Nanobody design against an SMI1/KNR4 family protein

Target, an SMI1/KNR4 family protein from Lachnospiraceae (possibly one domain of it): MIDELVLRYLSLSDKLRNGYKNSLGIASHTWNETLSRIIPVVPEAFRAIYGKIAGTYRNIGNQKYMDFVPGYRLIHIEELENEYHTLLHMLVLDDISEAEIRAIMPLLADGSSCYICYVETKNNEEAIFHYSPHEGLQMMHTSIELFFKTIIAFYQKGVFYLDQDGFLDYDFEQEGLIGAEYNPGIDYWTE

Starting nanobody, numbered sequentially along the chain: QVQLQESGGGLVQAGGSLRLSCAASGSIFSNTDMGWYRQAPGKLRELVAAIYPPGSTFYADSVKGRFTISRDNAKNTVYLQMNSLKAEDTAVYYCNAIDPVLTLLSAYWGQGTQVTVSS

In silico complex, binder last:
């Protein structure tokens, strides 16, 4: 199920940016060992992603391949452990009152201190949250499946597009409308 | 239970140096994330520097090039070398430890040590 969505994302994103799928690399030989050092039971979402691709280095040479979605790269598996520790130190200053979190893992990172995170609650429910130092954690999706369906829709409907210089960009108004359609009742999409 | 004890604070003239130490007691040091935070009067506590296993570091932009974090696992101690001190560095400095295997609520704080930089 998640595997098909990952493959669909890779096809659509590569069609928009020729060579982007190749820029994500292939699964690292040690991806499972790396993830197991952070979280003992590797989530199916991370297996479905890092079992296929490696991600994007913070200092990728061709900046046109930076963004998995506008503003956010998929964290390269070799950087994931360091980004996890950075996130923990940022979270220690925040009041995490949203849900009782059992585990939190960064999945996407911007060029600064913001993350899109995979969360597991103590009730064994998954969710996708946005983290920023100023706002803390805000729910974006109630599952990794909805995360992928939402961003696939953004690629399919032209919400994500290339600017005149070939960088990934997006239609802010359409992102909000379509995001809210795919994620009803989630305040992130309605501002 | 982990206890953290900071030392090395004091009064120093601008341009001077201090070395802060944080000694950890208890059993969790070798896989622990360690950090230095500071809080100036009337300001929020902020992250200054952190060190993660196996030795990766983070520095706030305001201290990059001037401060160096390090750890000595044999002594269960983390250090903050502060060079080229400025009046803006005046604050109470806190040591923090996070056990990355446990929940985020397992963060441990020291009592703090005062650093005062005079002009």
């Amino acid at each position: 199920m998640i595997d098909e969505l990952v493959l669909r994302y890779l096809s659509l994103s590569d069609k928009l940016r020729n060579g982007y799928k190749n820029s994500l690399g292939i699964a690292s030989h040690t991806w499972n060992e790396t993830l197991s050092r952070i979280i003992p039971v590797v989530p199916e979402a991370f297996r479905a992603i890092y079992g296929k691709i490696a991600g994007t280095y913070r200092n990728i040479g061709n900046q046109k391949y930076m963004d998995f979605v506008p503003g956010y790269r998929l964290i390269h598996i070799e950087e994931l452990e360091n980004e996890y520790h950075t996130l923990l130190h940022m979270l220690v200053l925040d009041d995490i009152s949203e849900a009782e979190i059992r585990a939190i893992m960064p999945l996407l990172a911007d060029g600064s201190s913001c993350y899109i995170c995979y969360v597991e609650t103590k009730n064994n429910e998954e969710a996708i949250f946005h983290y920023s130092p100023h706002e803390g954690l805000q729910m974006m999706h109630t599952s990794i499946e909805l995360f992928f369906k939402t961003i696939i829709a953004f690629y399919q409907k032209g919400v994500f597009y290339l600017d005149q210089d070939g960088f990934l960009d997006y239609d802010f108004e359409q992102e909000g409308l379509i995001g809210a359609e795919y994620n009803p009742g989630i305040d992130y999409w309605t501002e | 239970q982990v206890q953290l004890q900071e030392s090395g604070g004091g009064l120093v003239q601008a341009g001077g140096s201090l070395r802060l130490s944080c000694a950890a007691s208890g059993s969790i040091f070798s896989n622990t994330d360690m950090g230095w935070y500071r809080q100036a009067p009337g300001k929020l506590r902020e992250l200054v520097a952190a060190i993660y296993p196996p030795g990766s570091t983070f520095y706030a932009d305001s201290v990059k090039g001037r401060f160096t974090i390090s750890r000595d696992n044999a002594k269960n101690t983390v250090y903050l070398q502060m060079n080229s001190l400025k009046a803006e560095d005046t604050a109470v400095y806190y040591c923090n430890a996070i056990d990355p295997v446990l929940t985020l609520l397992s963060a441990y704080w020291g009592q703090g040590t005062q650093v005062t930089v005079s002009s």

All structures and binding outcomes here were computed, and none came from an experiment.

1. The predicted effect of p.Asp33Phe/p.Met34Trp/p.Phe58Tyr on binding, judged against the starting nanobody, was neutral. In CDR1, Asp33 had hydrogen-bonded to target His85 and touched His89, whereas Phe33 lay against target Tyr84, His85 and Leu88. Neither Trp34 nor Tyr58 made steady contact. The binder shifted, losing the bond from its Tyr37 to the target His89 backbone, so new contacts may simply have offset lost ones. The starting sequence remained the working design.

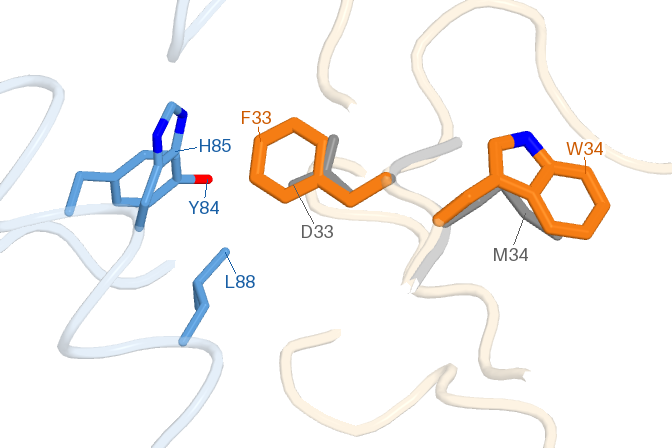
The replacements p.Asp33Phe/p.Met34Trp, with the old binder laid onto the new pose, old side chains gray, new ones orange, and target Tyr84, His85 and Leu88 blue. Dashes in these pictures mark polar contacts in a single prediction; only those that persist from model to model count as bonds in the text.

2. Introducing p.Phe58Tyr/p.Leu104Ile raised predicted binding. In CDR2, Tyr58 kept the contact with target Met90 and added Thr86. In CDR3, the new isoleucine still met target Leu88 and Leu91, but exchanged the target's Ile104 for Val92 and Ile96. Its branching may have suited this hydrophobic patch, although neither replacement was tested alone. Both entered the working design.

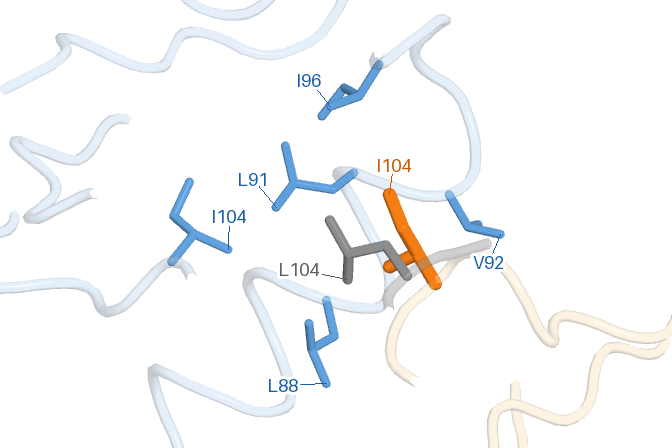
The binder's p.Leu104Ile among target Leu88, Leu91, Val92, Ile96 and Ile104.

3. As a result of p.Asp33Ser/p.Tyr52His/p.Ile98Val, modelled affinity was neither gained nor lost. Ser33 hydrogen-bonded to target His89 instead of His85, and His52 to target Thr86 instead of Asn82. Val98 kept target His89 while trading Val92 for Leu88. Preserving a small polar group, a ring and a branched hydrophobe probably explained the tolerance. The working design was unchanged.

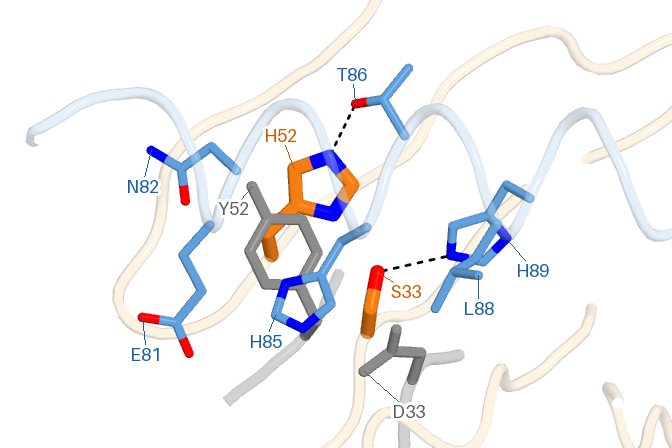
The replacements p.Tyr52His/p.Asp33Ser with target Glu81, Asn82, His85, Thr86, Leu88 and His89.

4. Judged against the working design, p.Tyr52Met/p.Leu105Ile brought a reduction in predicted binding. Tyr52 had rested against target Asn82 and His85, hydrogen-bonding to the former, while Leu105 had touched target Glu98. The new design could not be placed reliably and was dropped. Flexible methionine may have been a poor substitute for a rigid ring, but Ile105 could also have contributed.

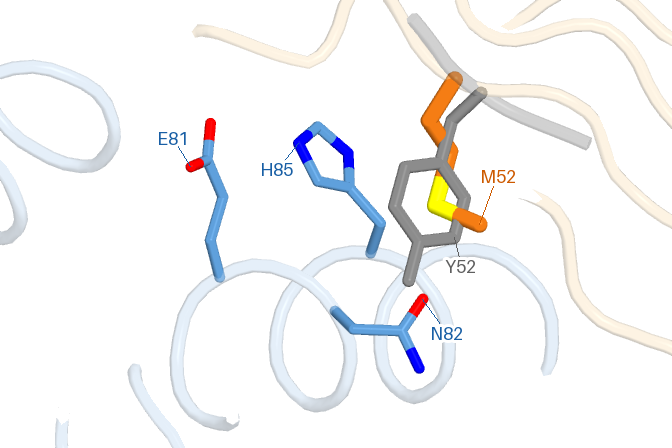
The replacement p.Tyr52Met beside target Glu81, Asn82 and His85.

5. Introducing p.Tyr52Ile/p.Leu105Tyr lowered computed binding, and the pair was discarded. No dependable binding geometry emerged. Isoleucine offered neither the flat face nor the hydroxyl that Tyr52 had presented to target Asn82 and His85. That again suggested a need for a ring, though the bulkier residue at binder position 105 confounded the comparison.

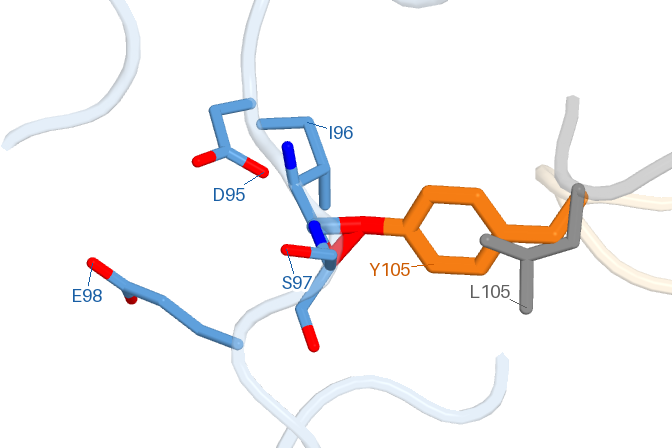
The replacement p.Leu105Tyr near target Asp95, Ile96, Ser97 and Glu98.

6. With p.Ile104Trp, predicted affinity was essentially unchanged. The indole kept target Leu91 and reached Ile101 and Ile104 of the target, giving up Leu88, Val92 and Ile96. Binder Ala107 picked up target Val92. This hydrophobic surface seemed broad enough to accept a larger side chain without rewarding it, and the working design kept isoleucine.

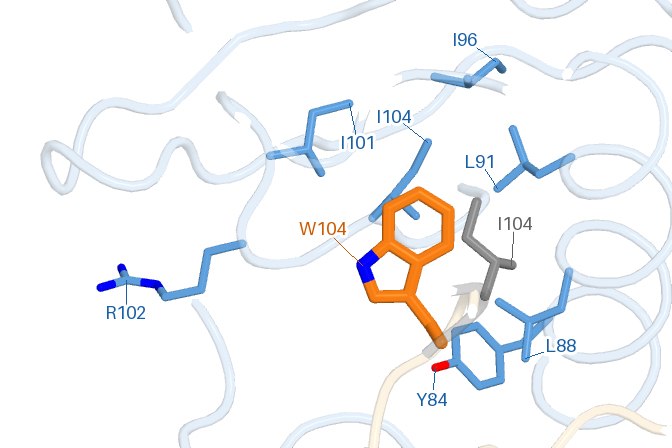
The binder's p.Ile104Trp with target Tyr84, Leu88, Leu91, Ile96, Ile101, Arg102 and Ile104.

7. The effect of p.Pro54Asn on predicted binding was a large improvement. Pro54 in CDR2 had made no consistent contact, whereas Asn54 hydrogen-bonded to target Asn82. Binder Pro53 also settled against target His85, and binder Ile98 regained target Leu88. The amide supplied a polar partner that proline could not, and removing one of two consecutive prolines may have let the loop adjust. This became the working design.

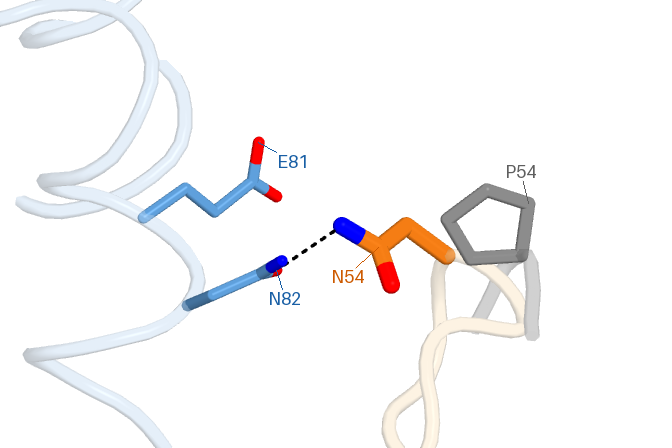
The replacement p.Pro54Asn beside target Glu81 and Asn82.

8. Introducing p.Pro53Ile left modelled binding intact. Ile53 only grazed target His85, where proline had made firmer contact. Meanwhile binder Pro100 met target His85 and formed a backbone hydrogen bond to Tyr84, and binder Tyr58 met target Met90. These gains may have compensated, but with no net advantage Pro53 stayed.

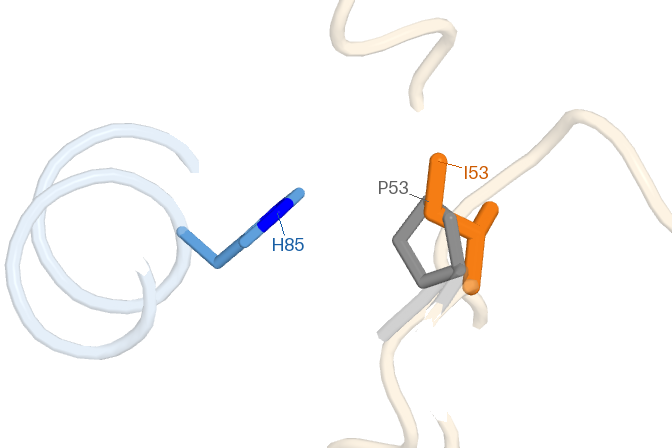
The replacement p.Pro53Ile next to target His85.

9. As a result of p.Asp33Thr/p.Tyr52Ser, much predicted affinity was lost. In the working design, Tyr52 lay across target Asn82, His85, Thr86 and His89 and hydrogen-bonded to Thr86, while Asp33 engaged both histidines. Serine was probably too small to cover that stretch of helix. The model gave no trustworthy placement, however, and the share due to Thr33 was unknown. Neither was kept.

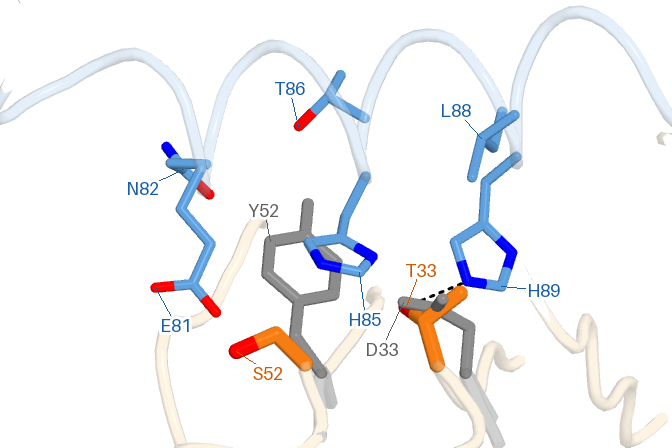
The replacements p.Tyr52Ser/p.Asp33Thr with target Glu81, Asn82, His85, Thr86, Leu88 and His89.

10. The computed effect of p.Ala50His/p.Tyr52Ser/p.Asn54Tyr was a large reduction in binding, so the working design stood. Ala50 had sat against target His89, where a histidine might have been crowded. The design also removed the ring at binder position 52 and the amide that had bonded to target Asn82. Without a reliable complex, any of the three could have been responsible.

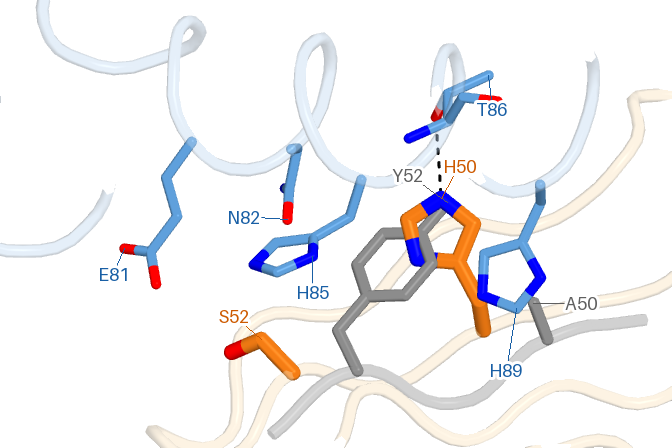
The replacements p.Tyr52Ser/p.Ala50His with target Glu81, Asn82, His85, Thr86 and His89.

11. Introducing p.Gly35Pro/p.Tyr52Arg/p.Leu105His sharply lowered predicted binding. Gly35 had only brushed target His89, and Leu105 had touched target Ile96. Proline could have strained the binder's backbone, arginine put a flexible charge where a ring had covered the helix, and histidine made a hydrophobic contact more polar. These remained guesses because the binder's position was uncertain. The set was dropped.

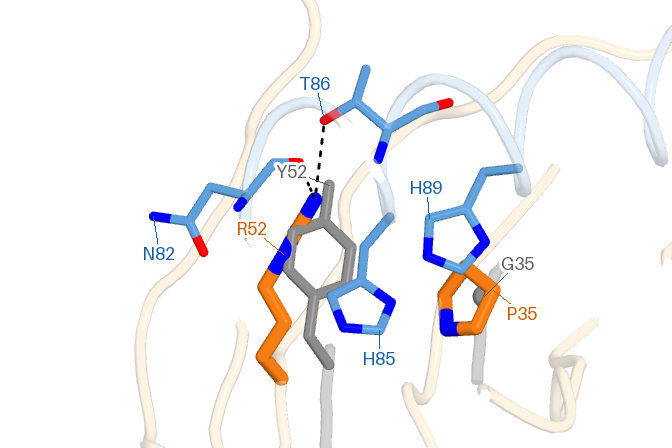
The replacements p.Tyr52Arg/p.Gly35Pro with target Asn82, His85, Thr86 and His89.

12. With p.Ala50Gly/p.Tyr52Phe/p.Asn96Asp, a great deal of modelled affinity was lost. Gly50 lacked the methyl that had met target His89, and Phe52 lacked the hydroxyl that had bonded to target Thr86. Asp96 introduced a charge at a position skirting target His89 and Val92, where partial burial might have been costly. No credible complex was available to separate these possibilities, and nothing was carried forward.

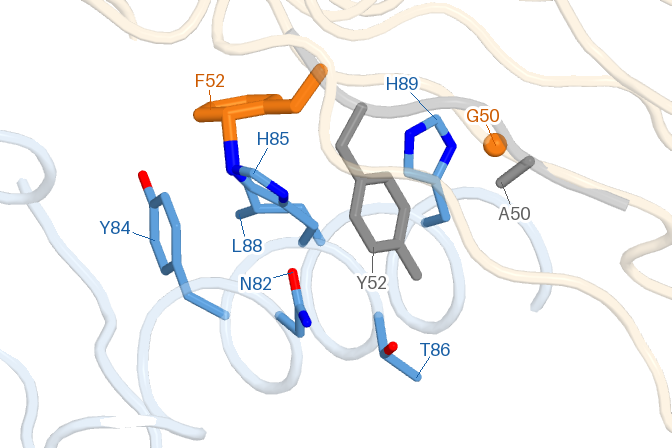
The replacements p.Tyr52Phe/p.Ala50Gly with target Asn82, Tyr84, His85, Thr86, Leu88 and His89.

13. The effect of p.Leu105Gln, relative to the working design, was a reduction in predicted binding. Leucine had contacted target Ile96, while glutamine lay against Glu98 instead, and binder Tyr37 lost target Val92. Binder Pro100 and Ile104 gained contacts, so the contacts alone did not fully explain the decline. This single replacement suggested a preference for a hydrophobe at position 105, and leucine stayed.

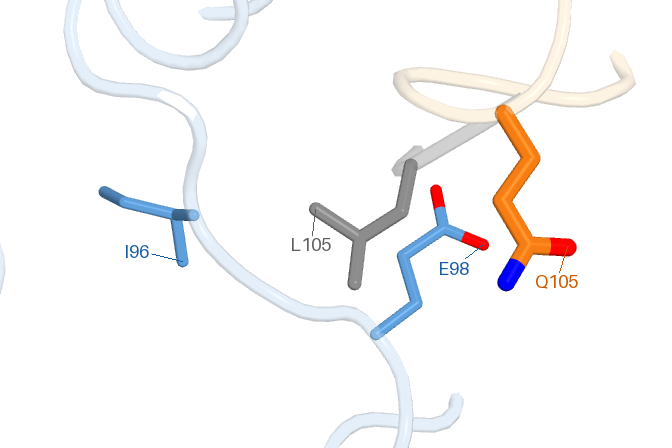
The replacement p.Leu105Gln near target Ile96 and Glu98.

14. Introducing p.Ala50Glu/p.Pro53Trp greatly lowered computed binding. Two compact residues, lying against target His89 and His85 respectively, became much larger, and the complex could no longer be modelled with confidence. Crowding or burial of the glutamate's charge was plausible. Position 53 had tolerated isoleucine, but that did not establish room for tryptophan. Both replacements were discarded.

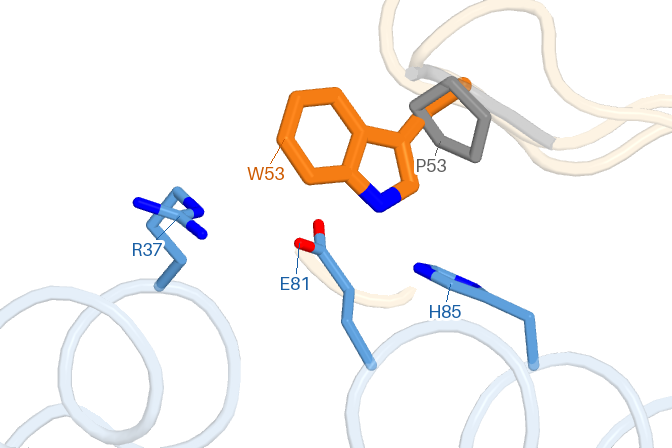
The replacement p.Pro53Trp, laid onto the earlier design's pose, with target Arg37, Glu81 and His85.

15. As a result of p.Tyr52Phe/p.Pro53Ile, predicted affinity was neither gained nor lost. Phe52 covered target Asn82, His85, Thr86 and His89 as tyrosine had, without the hydrogen bonds, and Ile53 again only skimmed His85. Since Ile53 alone had been neutral, the hydroxyl appeared dispensable. That pointed toward Gly50, Asp96 or their combination with Phe52 as the trouble in design 12. The working design was retained.

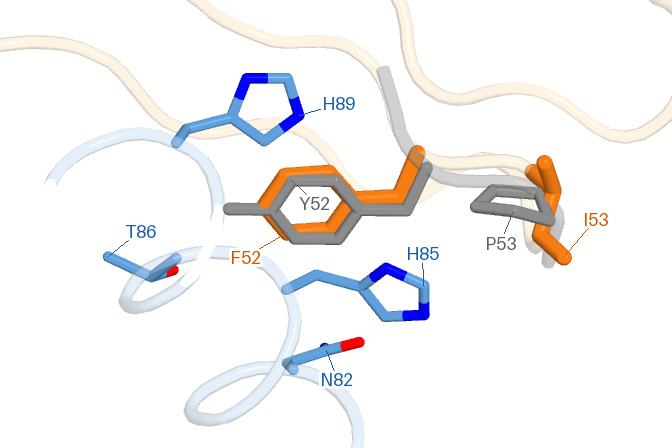
The replacements p.Tyr52Phe/p.Pro53Ile with target Asn82, His85, Thr86 and His89.

16. The predicted effect of p.Tyr52Phe/p.Ser56Gly/p.Pro100Val on binding was an improvement. Phe52 preserved the ring's contacts, Gly56 gave up serine's hydrogen bond to target Asn82, and Val100 lightly brushed target Leu88 where proline had brushed Tyr84. Binder Asn54 gained contact with target Glu81, and binder Tyr58 with target Met90. The replaced residues' own contacts did not explain the benefit, though freer loops may have helped their neighbours settle. All three joined the working design.

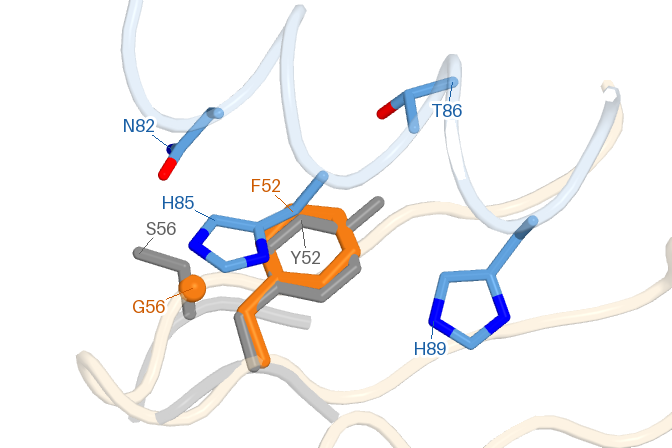
The replacements p.Tyr52Phe/p.Ser56Gly with target Asn82, His85, Thr86 and His89.

17. Introducing p.Asp33Tyr/p.Phe52Tyr/p.Ala107Tyr markedly lowered predicted binding. Tyr107 reached beyond target Val92 to Asp95, Ile96 and Ser97, forming new hydrogen bonds. However, Tyr33 lost aspartate's bonds to target His85 and His89, Tyr52 covered less of the helix, and the binder shifted. Its Ala50 left target His89, its Tyr37 lost that residue's backbone, and its Leu47 left target Met90. The resemblance to design 1 suggested that an aromatic at position 33 displaced the binder, although this was never isolated. The set was not kept.

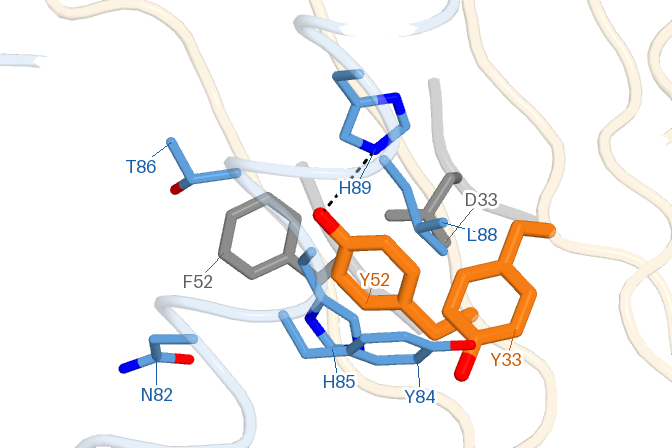
The replacements p.Asp33Tyr/p.Phe52Tyr with target Asn82, Tyr84, His85, Thr86, Leu88 and His89.

The best overall was design 16, carrying p.Tyr52Phe/p.Pro54Asn/p.Ser56Gly/p.Phe58Tyr/p.Pro100Val/p.Leu104Ile. It had a confidently modelled interface and was predicted to bind far better than the starting nanobody.

Final sequence: QVQLQESGGGLVQAGGSLRLSCAASGSIFSNTDMGWYRQAPGKLRELVAAIFPNGGTYYADSVKGRFTISRDNAKNTVYLQMNSLKAEDTAVYYCNAIDVVLTILSAYWGQGTQVTVSS

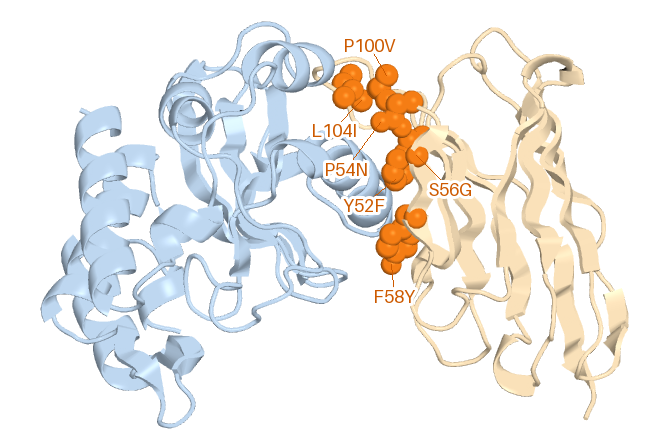
The whole final complex, with the target pale blue, the binder pale orange and side chains that differ from the start as orange spheres.

The predictions favored a binder fitted closely to the target helix from Glu81 to Leu93, centred on His85 and His89. Around those histidines, they favored a small polar residue at binder position 33, alanine at 50, a branched hydrophobe at 98, and framework Tyr37 hydrogen-bonding to target His89. Position 52 did best with a ring: tyrosine, phenylalanine and histidine each appeared in designs that held their ground. The clearest single gain came from Asn54, which partnered target Asn82.

Toward the helix's hydrophobic end, the models favored nonpolar and aromatic contacts, with binder Leu47 and Tyr58 against target Met90, and binder Ala107 and Trp109 against target Val92. Hydrophobes suited binder positions 104 and 105, although their roles moved, and in the final model it was Leu105 that covered target Leu88, Leu91 and Val92.

The predictions argued against glutamine at binder position 105 and, less certainly because other replacements came with them, against aromatics at 33, non-aromatic residues at 52 and replacing Ala50. Extra hydrogen bonds at the edge did not rescue a design whose fit around target His89 had slipped.